# Single and Paired Substitutions in a Minibinder Against the Chaperone NapD

The target is the chaperone NapD from Thalassotalea.

Target sequence: MNNVEYHVASFVAHVMPEDIDELSELINLQQGGQVHAVSEDGKIVFTIEASSHKAVDHLIAPIQIHKKVMSLSPVYHQYLNEQQAS

Starting minibinder: NEKEKKKLEEKKKLLKLINILRAIIKAYNELSDEQKEKFAKQLIKTFEELMVESKEVKKILKKVVDKKYGKMSKKEMEKLAKEMEKMLEELQ

Predicted structure:
Amino acid sequence: MNNVEYHVASFVAHVMPEDIDELSELINLQQGGQVHAVSEDGKIVFTIEASSHKAVDHLIAPIQIHKKVMSLSPVYHQYLNEQQAS
Amino acid sequence: NEKEKKKLEEKKKLLKLINILRAIIKAYNELSDEQKEKFAKQLIKTFEELMVESKEVKKILKKVVDKKYGKMSKKEMEKLAKEMEKMLEELQ
């Protein structure tokens, strides 16, 4: 309760090209999820924002286990403590 | 207080931007030129909205504008990410 964190983690998902739109929509519907770029060969670049490492893991899980997601690569994960504003 | 809240919001925006940039760098060779250009335009707009300034970041972004929004090279993106990480560290 005393430490409030802000986490951002970035990922690259690989899907078939025909599945890009479906998976992009799924990611964007996740609370804290946002797609930033896609490639013609099916790479989806996105971020997850959440209040903890565990929350990031919960938000990424449905994407990671999705049958149309061939792979999911974490890229970068950092957080801030909101009580350390200065 | 209000100043600390605004500073925290700036840190969050900067952290998110760094995260996006690092992900774009990882996928650089797989993204189309159109996607890279779209990202560069959004990056410039987002950075102009930040209250925190950096001469090095502005210098890099000016090169992109002088090329009439030509795609950023991977090397330019890596340098930008490092400078933005320095900005975030200085805010803490």
């Amino acid at each position: 309760m005393n430490n409030v964190e802000y986490h951002v983690a970035s990922f690259v998902a690989h899907v078939m090209p025909e599945d890009i739109d479906e998976l992009s929509e799924l990611i964007n519907l996740q609370q804290g999820g946002q797609v930033h770029a896609v490639s013609e060969d099916g790479k989806i670049v996105f971020t997850i924002e959440a209040s903890s490492h565990k929350a990031v893991d919960h938000l990424i899980a449905p994407i990671q286990i999705h049958k149309k997601v061939m792979s999911l690569s974490p890229v970068y994960h950092q957080y801030l403590n909101e009580q350390q504003a200065s | 207080n209000e100043k600390e809240k605004k500073k925290l919001e700036e840190k969050k925006k900067l952290l998110k931007l760094i995260n996006i940039l690092r992900a774009i760098i990882k996928a650089y060779n797989e993204l189309s030129d159109e996607q890279k250009e779209k990202f560069a335009k959004q990056l410039i707009k987002t950075f102009e909205e930040l209250m925190v300034e950096s001469k090095e970041v502005k210098k890099i972004l000016k090169k992109v504008v002088d090329k009439k929004y030509g795609k950023m090279s991977k090397k330019e993106m890596e340098k930008l990410a490092k400078e933005m990480e320095k900005m975030l560290e200085e805010l803490q």

All structures and binding effects described here are computed estimates, not measurements, and would need experimental confirmation.

## Lys26Glu

The first variant carries Lys26Glu, a charge reversal on helix 1 of the binder. It is predicted to leave affinity essentially unchanged, so the starting design remains the best design so far. Lys26 lies against the target's Val75; Glu26 keeps that contact and also reaches Val12. Both target residues are apolar and offer no partner for either charge, which may be why the reversal matters so little.

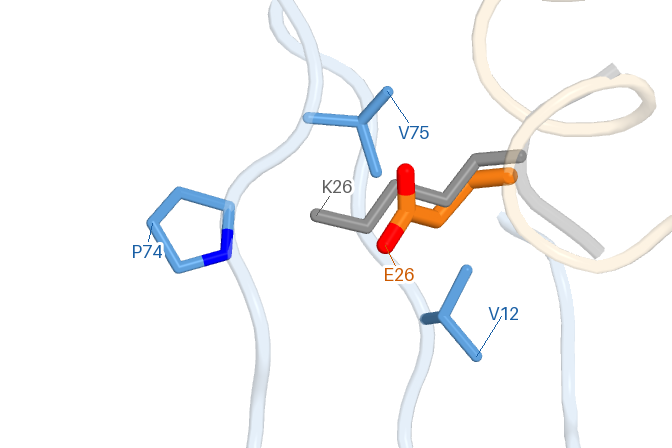
Close-up of Lys26Glu with target residues Val12, Pro74 and Val75 (old side chain gray, new one orange, target blue). Here and below, any dashes link polar atoms that lie close in one sampled model; the text goes by what most predictions agree on, which may be fewer bonds.

## Glu30Phe with Glu85Asp

This variant combines Glu30Phe, in the loop after helix 1, with Glu85Asp on helix 4. Predicted binding is again about the same, and the starting design is retained. Glu30 forms a salt bridge with the target's Lys43; Phe30 still lies against that lysine but cannot pair with its charge. At position 85, the hydrogen bond from glutamate to the target's Tyr76 disappears, and the shorter aspartate only grazes the ring. Binder Ile18 also loses its contact with Tyr76. The contacts suggest a loss that the prediction does not show, and the pairing could hide opposing effects.

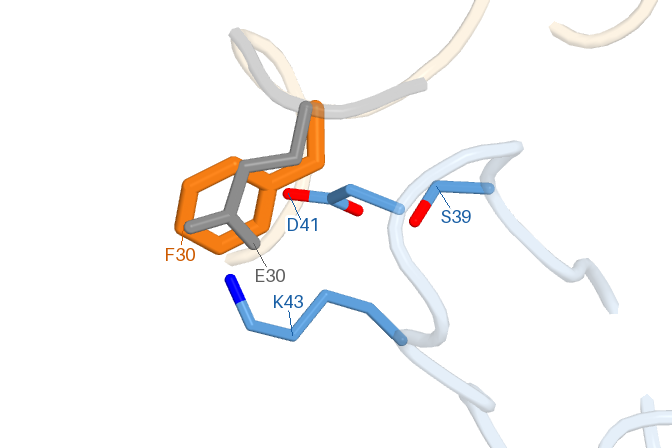
Close-up of Glu30Phe with target residues Ser39, Asp41 and Lys43.

## Leu31Glu with Thr46Ser

Here Leu31Glu, in the same loop, is joined by Thr46Ser on helix 2. The pair is predicted to strengthen binding, and it becomes the best design so far. Leu31 sits against the target's Ala37 and Ser39. Glu31 gives up that packing for a salt bridge with Lys43, although it also lies near the like-charged Asp41. Glu30 loses its own contacts with Lys43. Position 46 has no steady contact before the change and only a faint one with His36 after it. Elsewhere, binder Ile24 gains contact with Ala37, and Lys26 and Ala27 with Val12. An acid facing Lys43 is a plausible source of the gain, but the two substitutions are not separated.

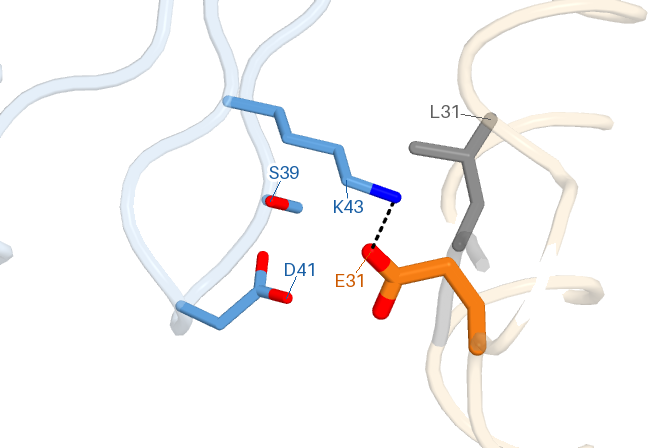
Close-up of Leu31Glu with target residues Ser39, Asp41 and Lys43, the previous binder laid onto the new pose.

## Glu4Asp with Phe39Lys

This variant pairs Glu4Asp, near the start of helix 1, with Phe39Lys on helix 2. It is predicted to weaken binding severely and is not carried forward. Phe39 packs against the target's Ala37 and Ser39, whereas Lys39 has no steady contact at all. The Glu31 salt bridge with Lys43 and a hydrogen bond from Gln35 to the backbone of Glu40 are lost as well. Asp4 merely brushes Ala85, where Glu4 had no steady contact. A charged, flexible lysine is probably a poor replacement for an aromatic ring on this apolar patch, though the variant does not isolate that change.

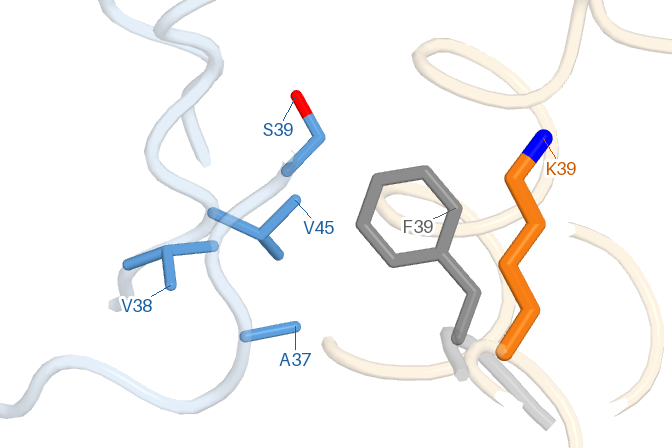
Close-up of Phe39Lys with target residues Ala37, Val38, Ser39 and Val45.

## Ile18Trp

Ile18Trp enlarges a helix 1 side chain that faces the target's Tyr76. The substitution is expected to reduce affinity, and the best design so far stands. Both isoleucine and tryptophan pack against Tyr76, and Lys26 even gains contact with Ser73. The listed contacts therefore do not account for the loss; the much greater bulk of tryptophan may simply be harder to accommodate.

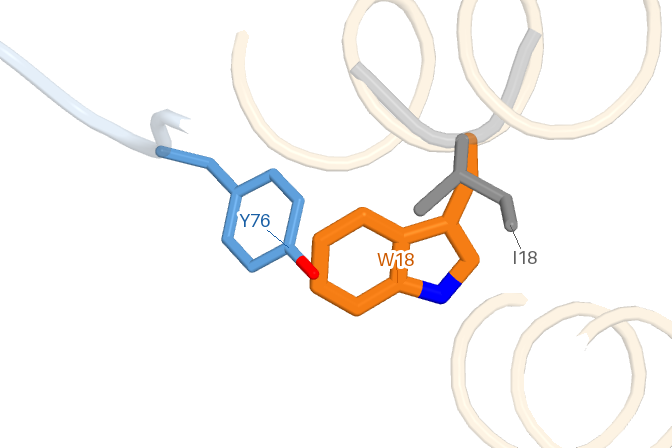
Close-up of Ile18Trp with target residue Tyr76.

## Leu8Ile

Leu8Ile exchanges one apolar side chain for another of equal size near the start of helix 1. Predicted affinity barely moves, and the substitution is not adopted. Leucine and isoleucine both rest against the target's Glu82. Similar size and polarity probably make them interchangeable here.

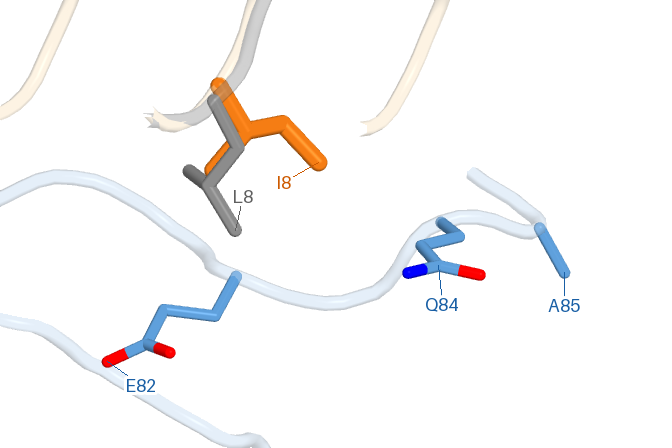
Close-up of Leu8Ile with target residues Glu82, Gln84 and Ala85.

## Gln35Glu

Gln35Glu introduces a negative charge on helix 2. Binding is predicted to be about as strong as before, so Gln35 is kept. The glutamine packs on the target's Ser39 and hydrogen-bonds to the backbone of Val38 and Glu40. Glu35 keeps the packing and the bond to Glu40's backbone, but loses the one to Val38 and comes close to the acidic side chains of Glu40 and Asp41. Among the other shifts, Phe39 gains contact with Val38 while Ile24 loses Ala37. The retained contacts may offset the expected charge repulsion.

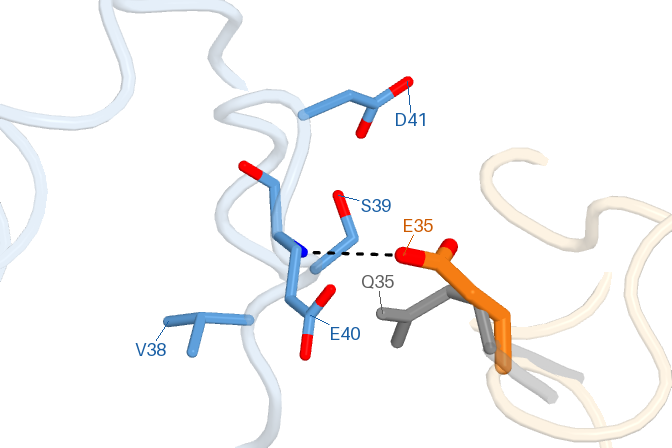
Close-up of Gln35Glu with target residues Val38, Ser39, Glu40 and Asp41.

## Lys7Glu with Ile20Thr

Two helix 1 positions change together: Lys7Glu and Ile20Thr. The combination is predicted to weaken binding and is set aside. Position 7 has no steady target contact in either form. Ile20 packs on the target's His36; Thr20 does too, and adds a hydrogen bond to it. Glu30 also regains a salt bridge with Lys43, while Ala27 loses a backbone hydrogen bond to that residue. The new polar contacts evidently do not compensate in the prediction, perhaps because threonine offers less apolar surface, but Lys7Glu cannot be excluded as a contributor.

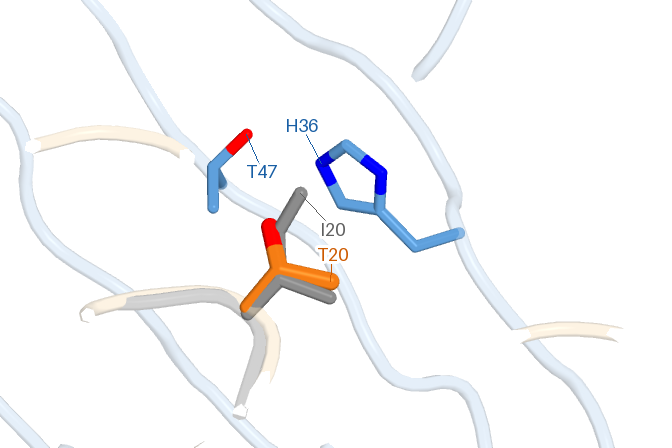
Close-up of Ile20Thr with target residues His36 and Thr47.

## Leu15Met with Arg22Ile

This variant joins Leu15Met, central on helix 1, to Arg22Ile further along the same helix. Its predicted affinity is lower, and neither change is kept. Met15 touches the same target residues as Leu15: Tyr6, Val8, Gln78, Tyr79 and Leu80. Arg22 packs on Tyr76, and Ile22 covers both Tyr76 and Val75. Leu8 and Lys11 gain contact with Leu80, while Lys26 loses Val12. Most of these contacts are kept or extended, so they do not explain the decline, and this pair alone cannot assign it to either position.

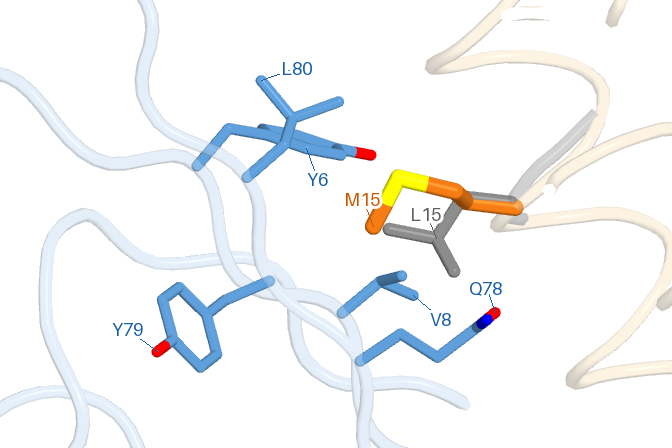
Close-up of Leu15Met, from the variant with Arg22Ile, with target residues Tyr6, Val8, Gln78, Tyr79 and Leu80.

## Leu15Met

Leu15Met is now made alone, with Arg22 left in place. It is predicted to strengthen binding and becomes the best design so far, carrying Leu31Glu, Thr46Ser and Leu15Met. Methionine again covers Tyr6, Val8, Gln78, Tyr79 and Leu80. Around it, Leu8 and Lys11 reach Leu80, and Asn19 gains a hydrogen bond to Gln78. The Glu31 salt bridge with Lys43 is absent from this model, so the predicted gain does not depend on it. Methionine's flexibility may help it settle on this mixed surface. Comparison with the preceding variant also isolates Arg22Ile as unfavorable when Met15 is present.

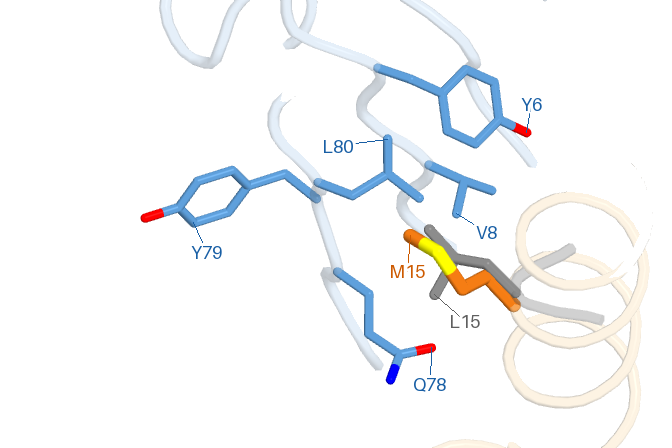
Close-up of Leu15Met alone with target residues Tyr6, Val8, Gln78, Tyr79 and Leu80.

## Ile24Val

Ile24Val trims a helix 1 side chain that packs on the target's Ala37 and Val45. The variant is expected to bind less tightly, and Ile24 is retained. Val24 loses Ala37 and touches Val45 only lightly; Lys26 also loses Val12. The salt bridge between Glu31 and Lys43 returns, yet the prediction still falls. The smaller side chain probably leaves this apolar patch less well covered.

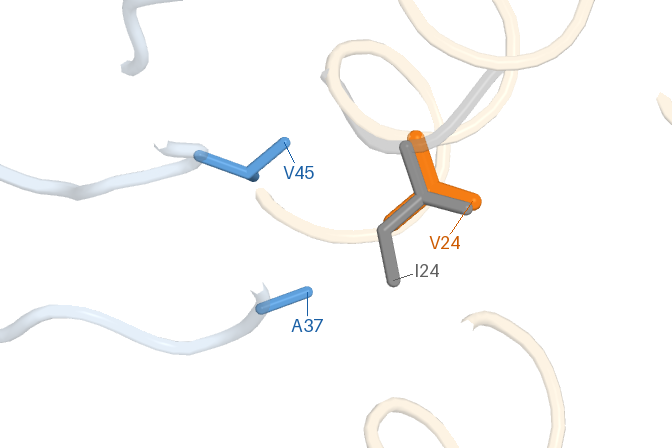
Close-up of Ile24Val with target residues Ala37 and Val45.

## Glu30Gly

Glu30Gly removes the side chain at the loop position altogether. No meaningful change in affinity is predicted, and Glu30 stays. In the best design so far this glutamate has no steady target contact, and neither does the glycine. The backbones of Ala27 and Asn29 gain hydrogen bonds to Lys43, while Glu31 moves close to Asp41. With no side-chain contact to lose, a neutral result is unsurprising.

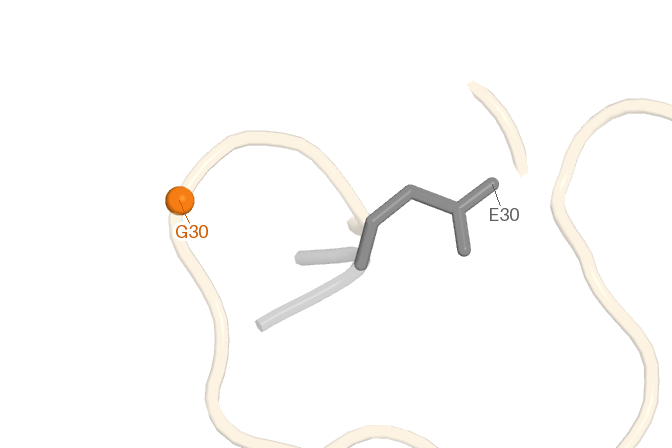
Close-up of Glu30Gly, the previous binder laid onto the new pose; no target residue lies close enough to be drawn.

## Ala23Gly with Gln35Glu

Ala23Gly on helix 1 is combined with Gln35Glu on helix 2. The pair is predicted to bind about as well as the best design so far, which is left unaltered. Ala23 packs on the target's Val75; Gly23 makes only slight contact with Val12, Val45 and Val75, and Ile24 loses Val45. Glu35 still packs on Ser39, and now contacts Glu40 and hydrogen-bonds to its backbone despite the like charge nearby. The gains at position 35 may offset the thinner packing around position 23.

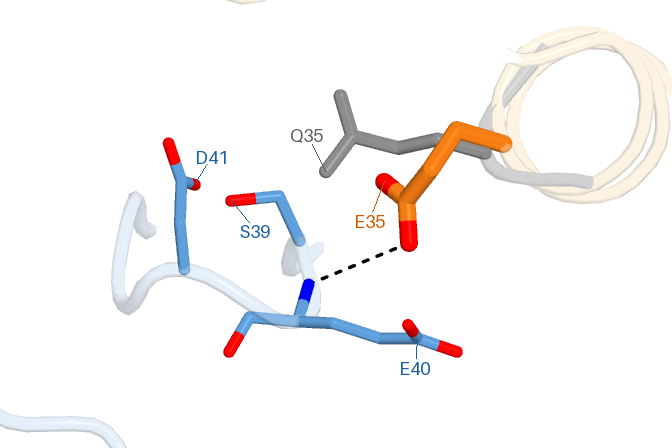
Close-up of Gln35Glu, from the variant with Ala23Gly, with target residues Ser39, Glu40 and Asp41.

## Ile20Leu

Ile20Leu keeps the size and apolar character of the side chain but changes its branching. Even so, it is predicted to weaken binding greatly, and Ile20 is kept. Leu20 packs on His36, as isoleucine does, and also on Thr47. Glu31 recovers its salt bridge with Lys43, but Ile24 loses Val45 and Lys26 loses Val12. Since size and polarity hardly differ, side-chain shape is the likelier issue, with neighboring contacts disturbed as a result.

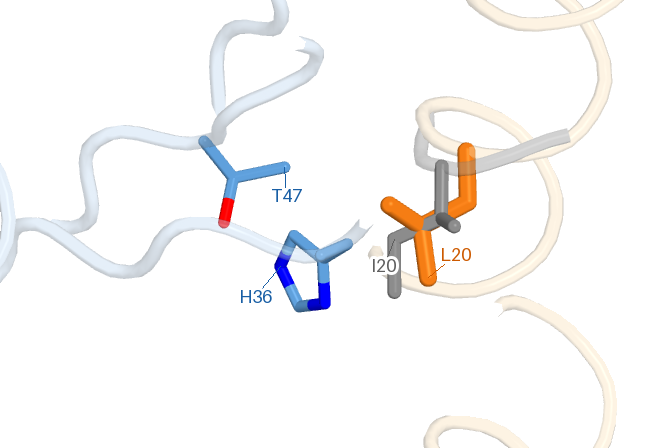
Close-up of Ile20Leu with target residues His36 and Thr47.

## Lys11Phe with Lys12Tyr

Adjacent lysines on helix 1 become aromatic through Lys11Phe and Lys12Tyr. Together they are predicted to reduce affinity, and both lysines remain. Phe11 packs on the target's Leu80, just as Lys11 does. Lys12 contacts Tyr6 and forms a salt bridge with Glu82; Tyr12 retains both neighbors, adds Leu80, and replaces the salt bridge with a hydrogen bond. Leu8 loses its contact with Leu80. Removing positive charge opposite Glu82 is a reasonable explanation, although the two changes are not resolved.

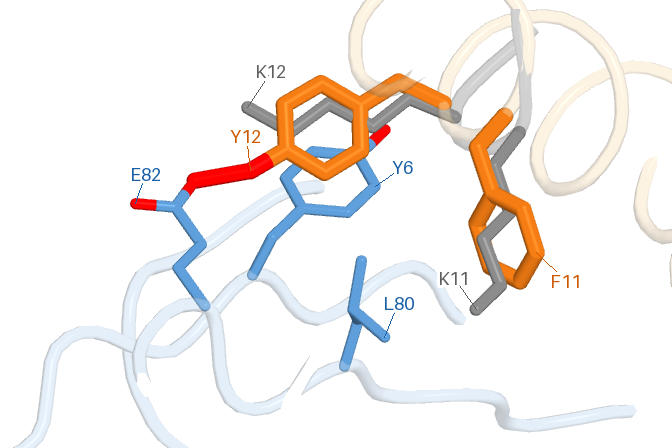
Close-up of Lys11Phe and Lys12Tyr with target residues Tyr6, Leu80 and Glu82.

## Ala23Trp with Glu85Val

This variant brings together Ala23Trp on helix 1 and Glu85Val on helix 4. A large loss of affinity is predicted, and the best design so far is unchanged. Trp23 spreads over the target's Val12, Val45 and Val75, where Ala23 meets only Val75. Meanwhile, Ile24 loses Val45, and Asn19 loses both its packing on Ala9 and its backbone hydrogen bond to Ser10. Val85 has no steady contact, so the glutamate's hydrogen bond to Tyr76 is gone. The bulky ring may displace its neighbors, but the loss of Glu85 could contribute too.

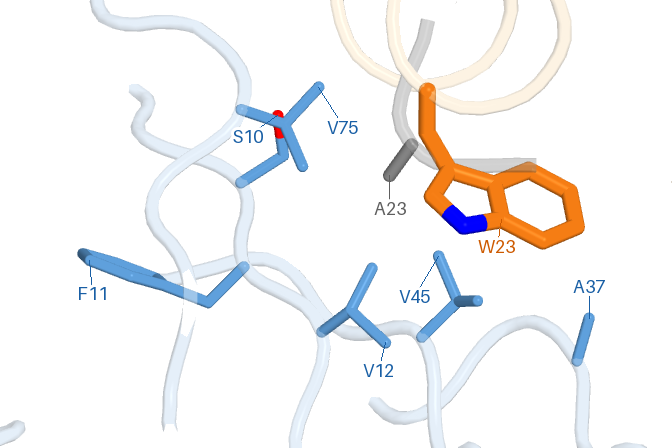
Close-up of Ala23Trp with target residues Ser10, Phe11, Val12, Ala37, Val45 and Val75.

## Glu85Asn

Glu85Asn replaces the helix 4 acid with a neutral amide. The substitution is predicted to weaken binding, so Glu85 remains. Asn85 only skims Tyr76 and Gln78, and the hydrogen bond to Tyr76 is lost. That loss alone is an uncertain explanation, because Glu85Asp also lacked the bond without a net penalty, albeit alongside Glu30Phe. Loss of the negative charge may matter as well.

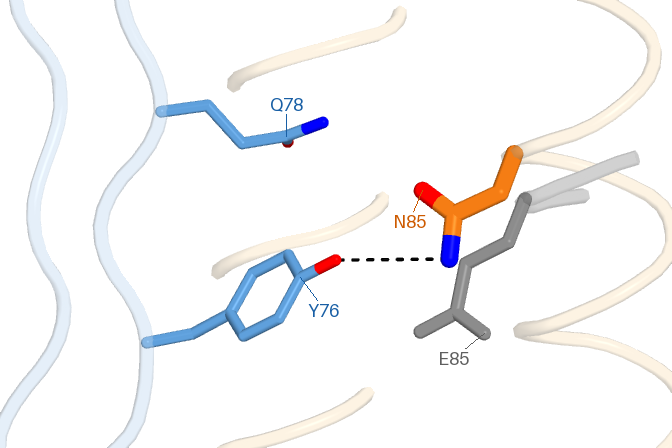
Close-up of Glu85Asn with target residues Tyr76 and Gln78.

## The final design

The best design overall carries Leu15Met, Leu31Glu and Thr46Ser, and is predicted to bind far more strongly than the starting minibinder.

Final minibinder: NEKEKKKLEEKKKLMKLINILRAIIKAYNEESDEQKEKFAKQLIKSFEELMVESKEVKKILKKVVDKKYGKMSKKEMEKLAKEMEKMLEELQ

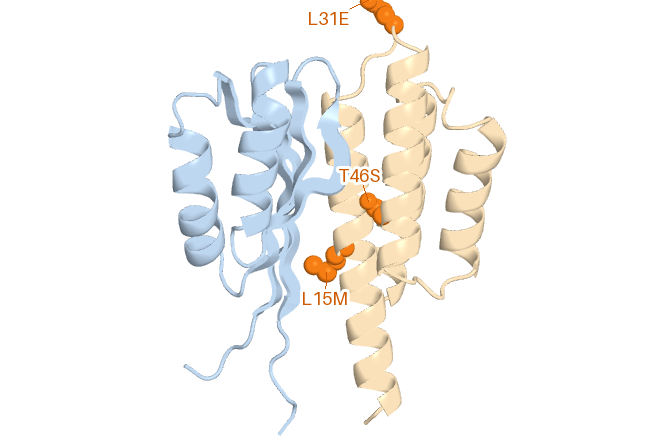
The whole final complex, target pale blue and binder pale orange, with the side chains that differ from the start shown as orange spheres.

## What this target wants from a binder

The predictions favor a helix 1 that lays apolar side chains along the target's strands, with polar groups at selected points. Position 15 is best served by methionine, which covers Tyr6, Val8, Gln78, Tyr79 and Leu80. Positions 20 and 24 favor isoleucine: valine at 24 is predicted to be worse, as is leucine at 20, while threonine at 20 fared poorly only in company with Lys7Glu. Isoleucine is also preferred to tryptophan at 18, and Arg22 to isoleucine beside Met15. Position 8 accepts either leucine or isoleucine.

On helix 2, an aromatic side chain at 39 appears valuable against Ala37, Val38 and Ser39, though its replacement by lysine was tested only with Glu4Asp. Charge seems useful where it has a partner, as with Lys12 opposite Glu82, again with the caveat of a paired test. On helix 4, Glu85 is preferred to asparagine beside Tyr76. Glutamate at 31 belongs to a favorable pair, but its salt bridge with Lys43 comes and goes between models.

Positions 26, 30 and 35 look tolerant in the changes tried. The main things to avoid are reshaping the isoleucines that already fit, adding tryptophan at 18 and, more tentatively, at 23, and assuming that an extra contact means tighter binding: several variants gained contacts and were still predicted to bind less well.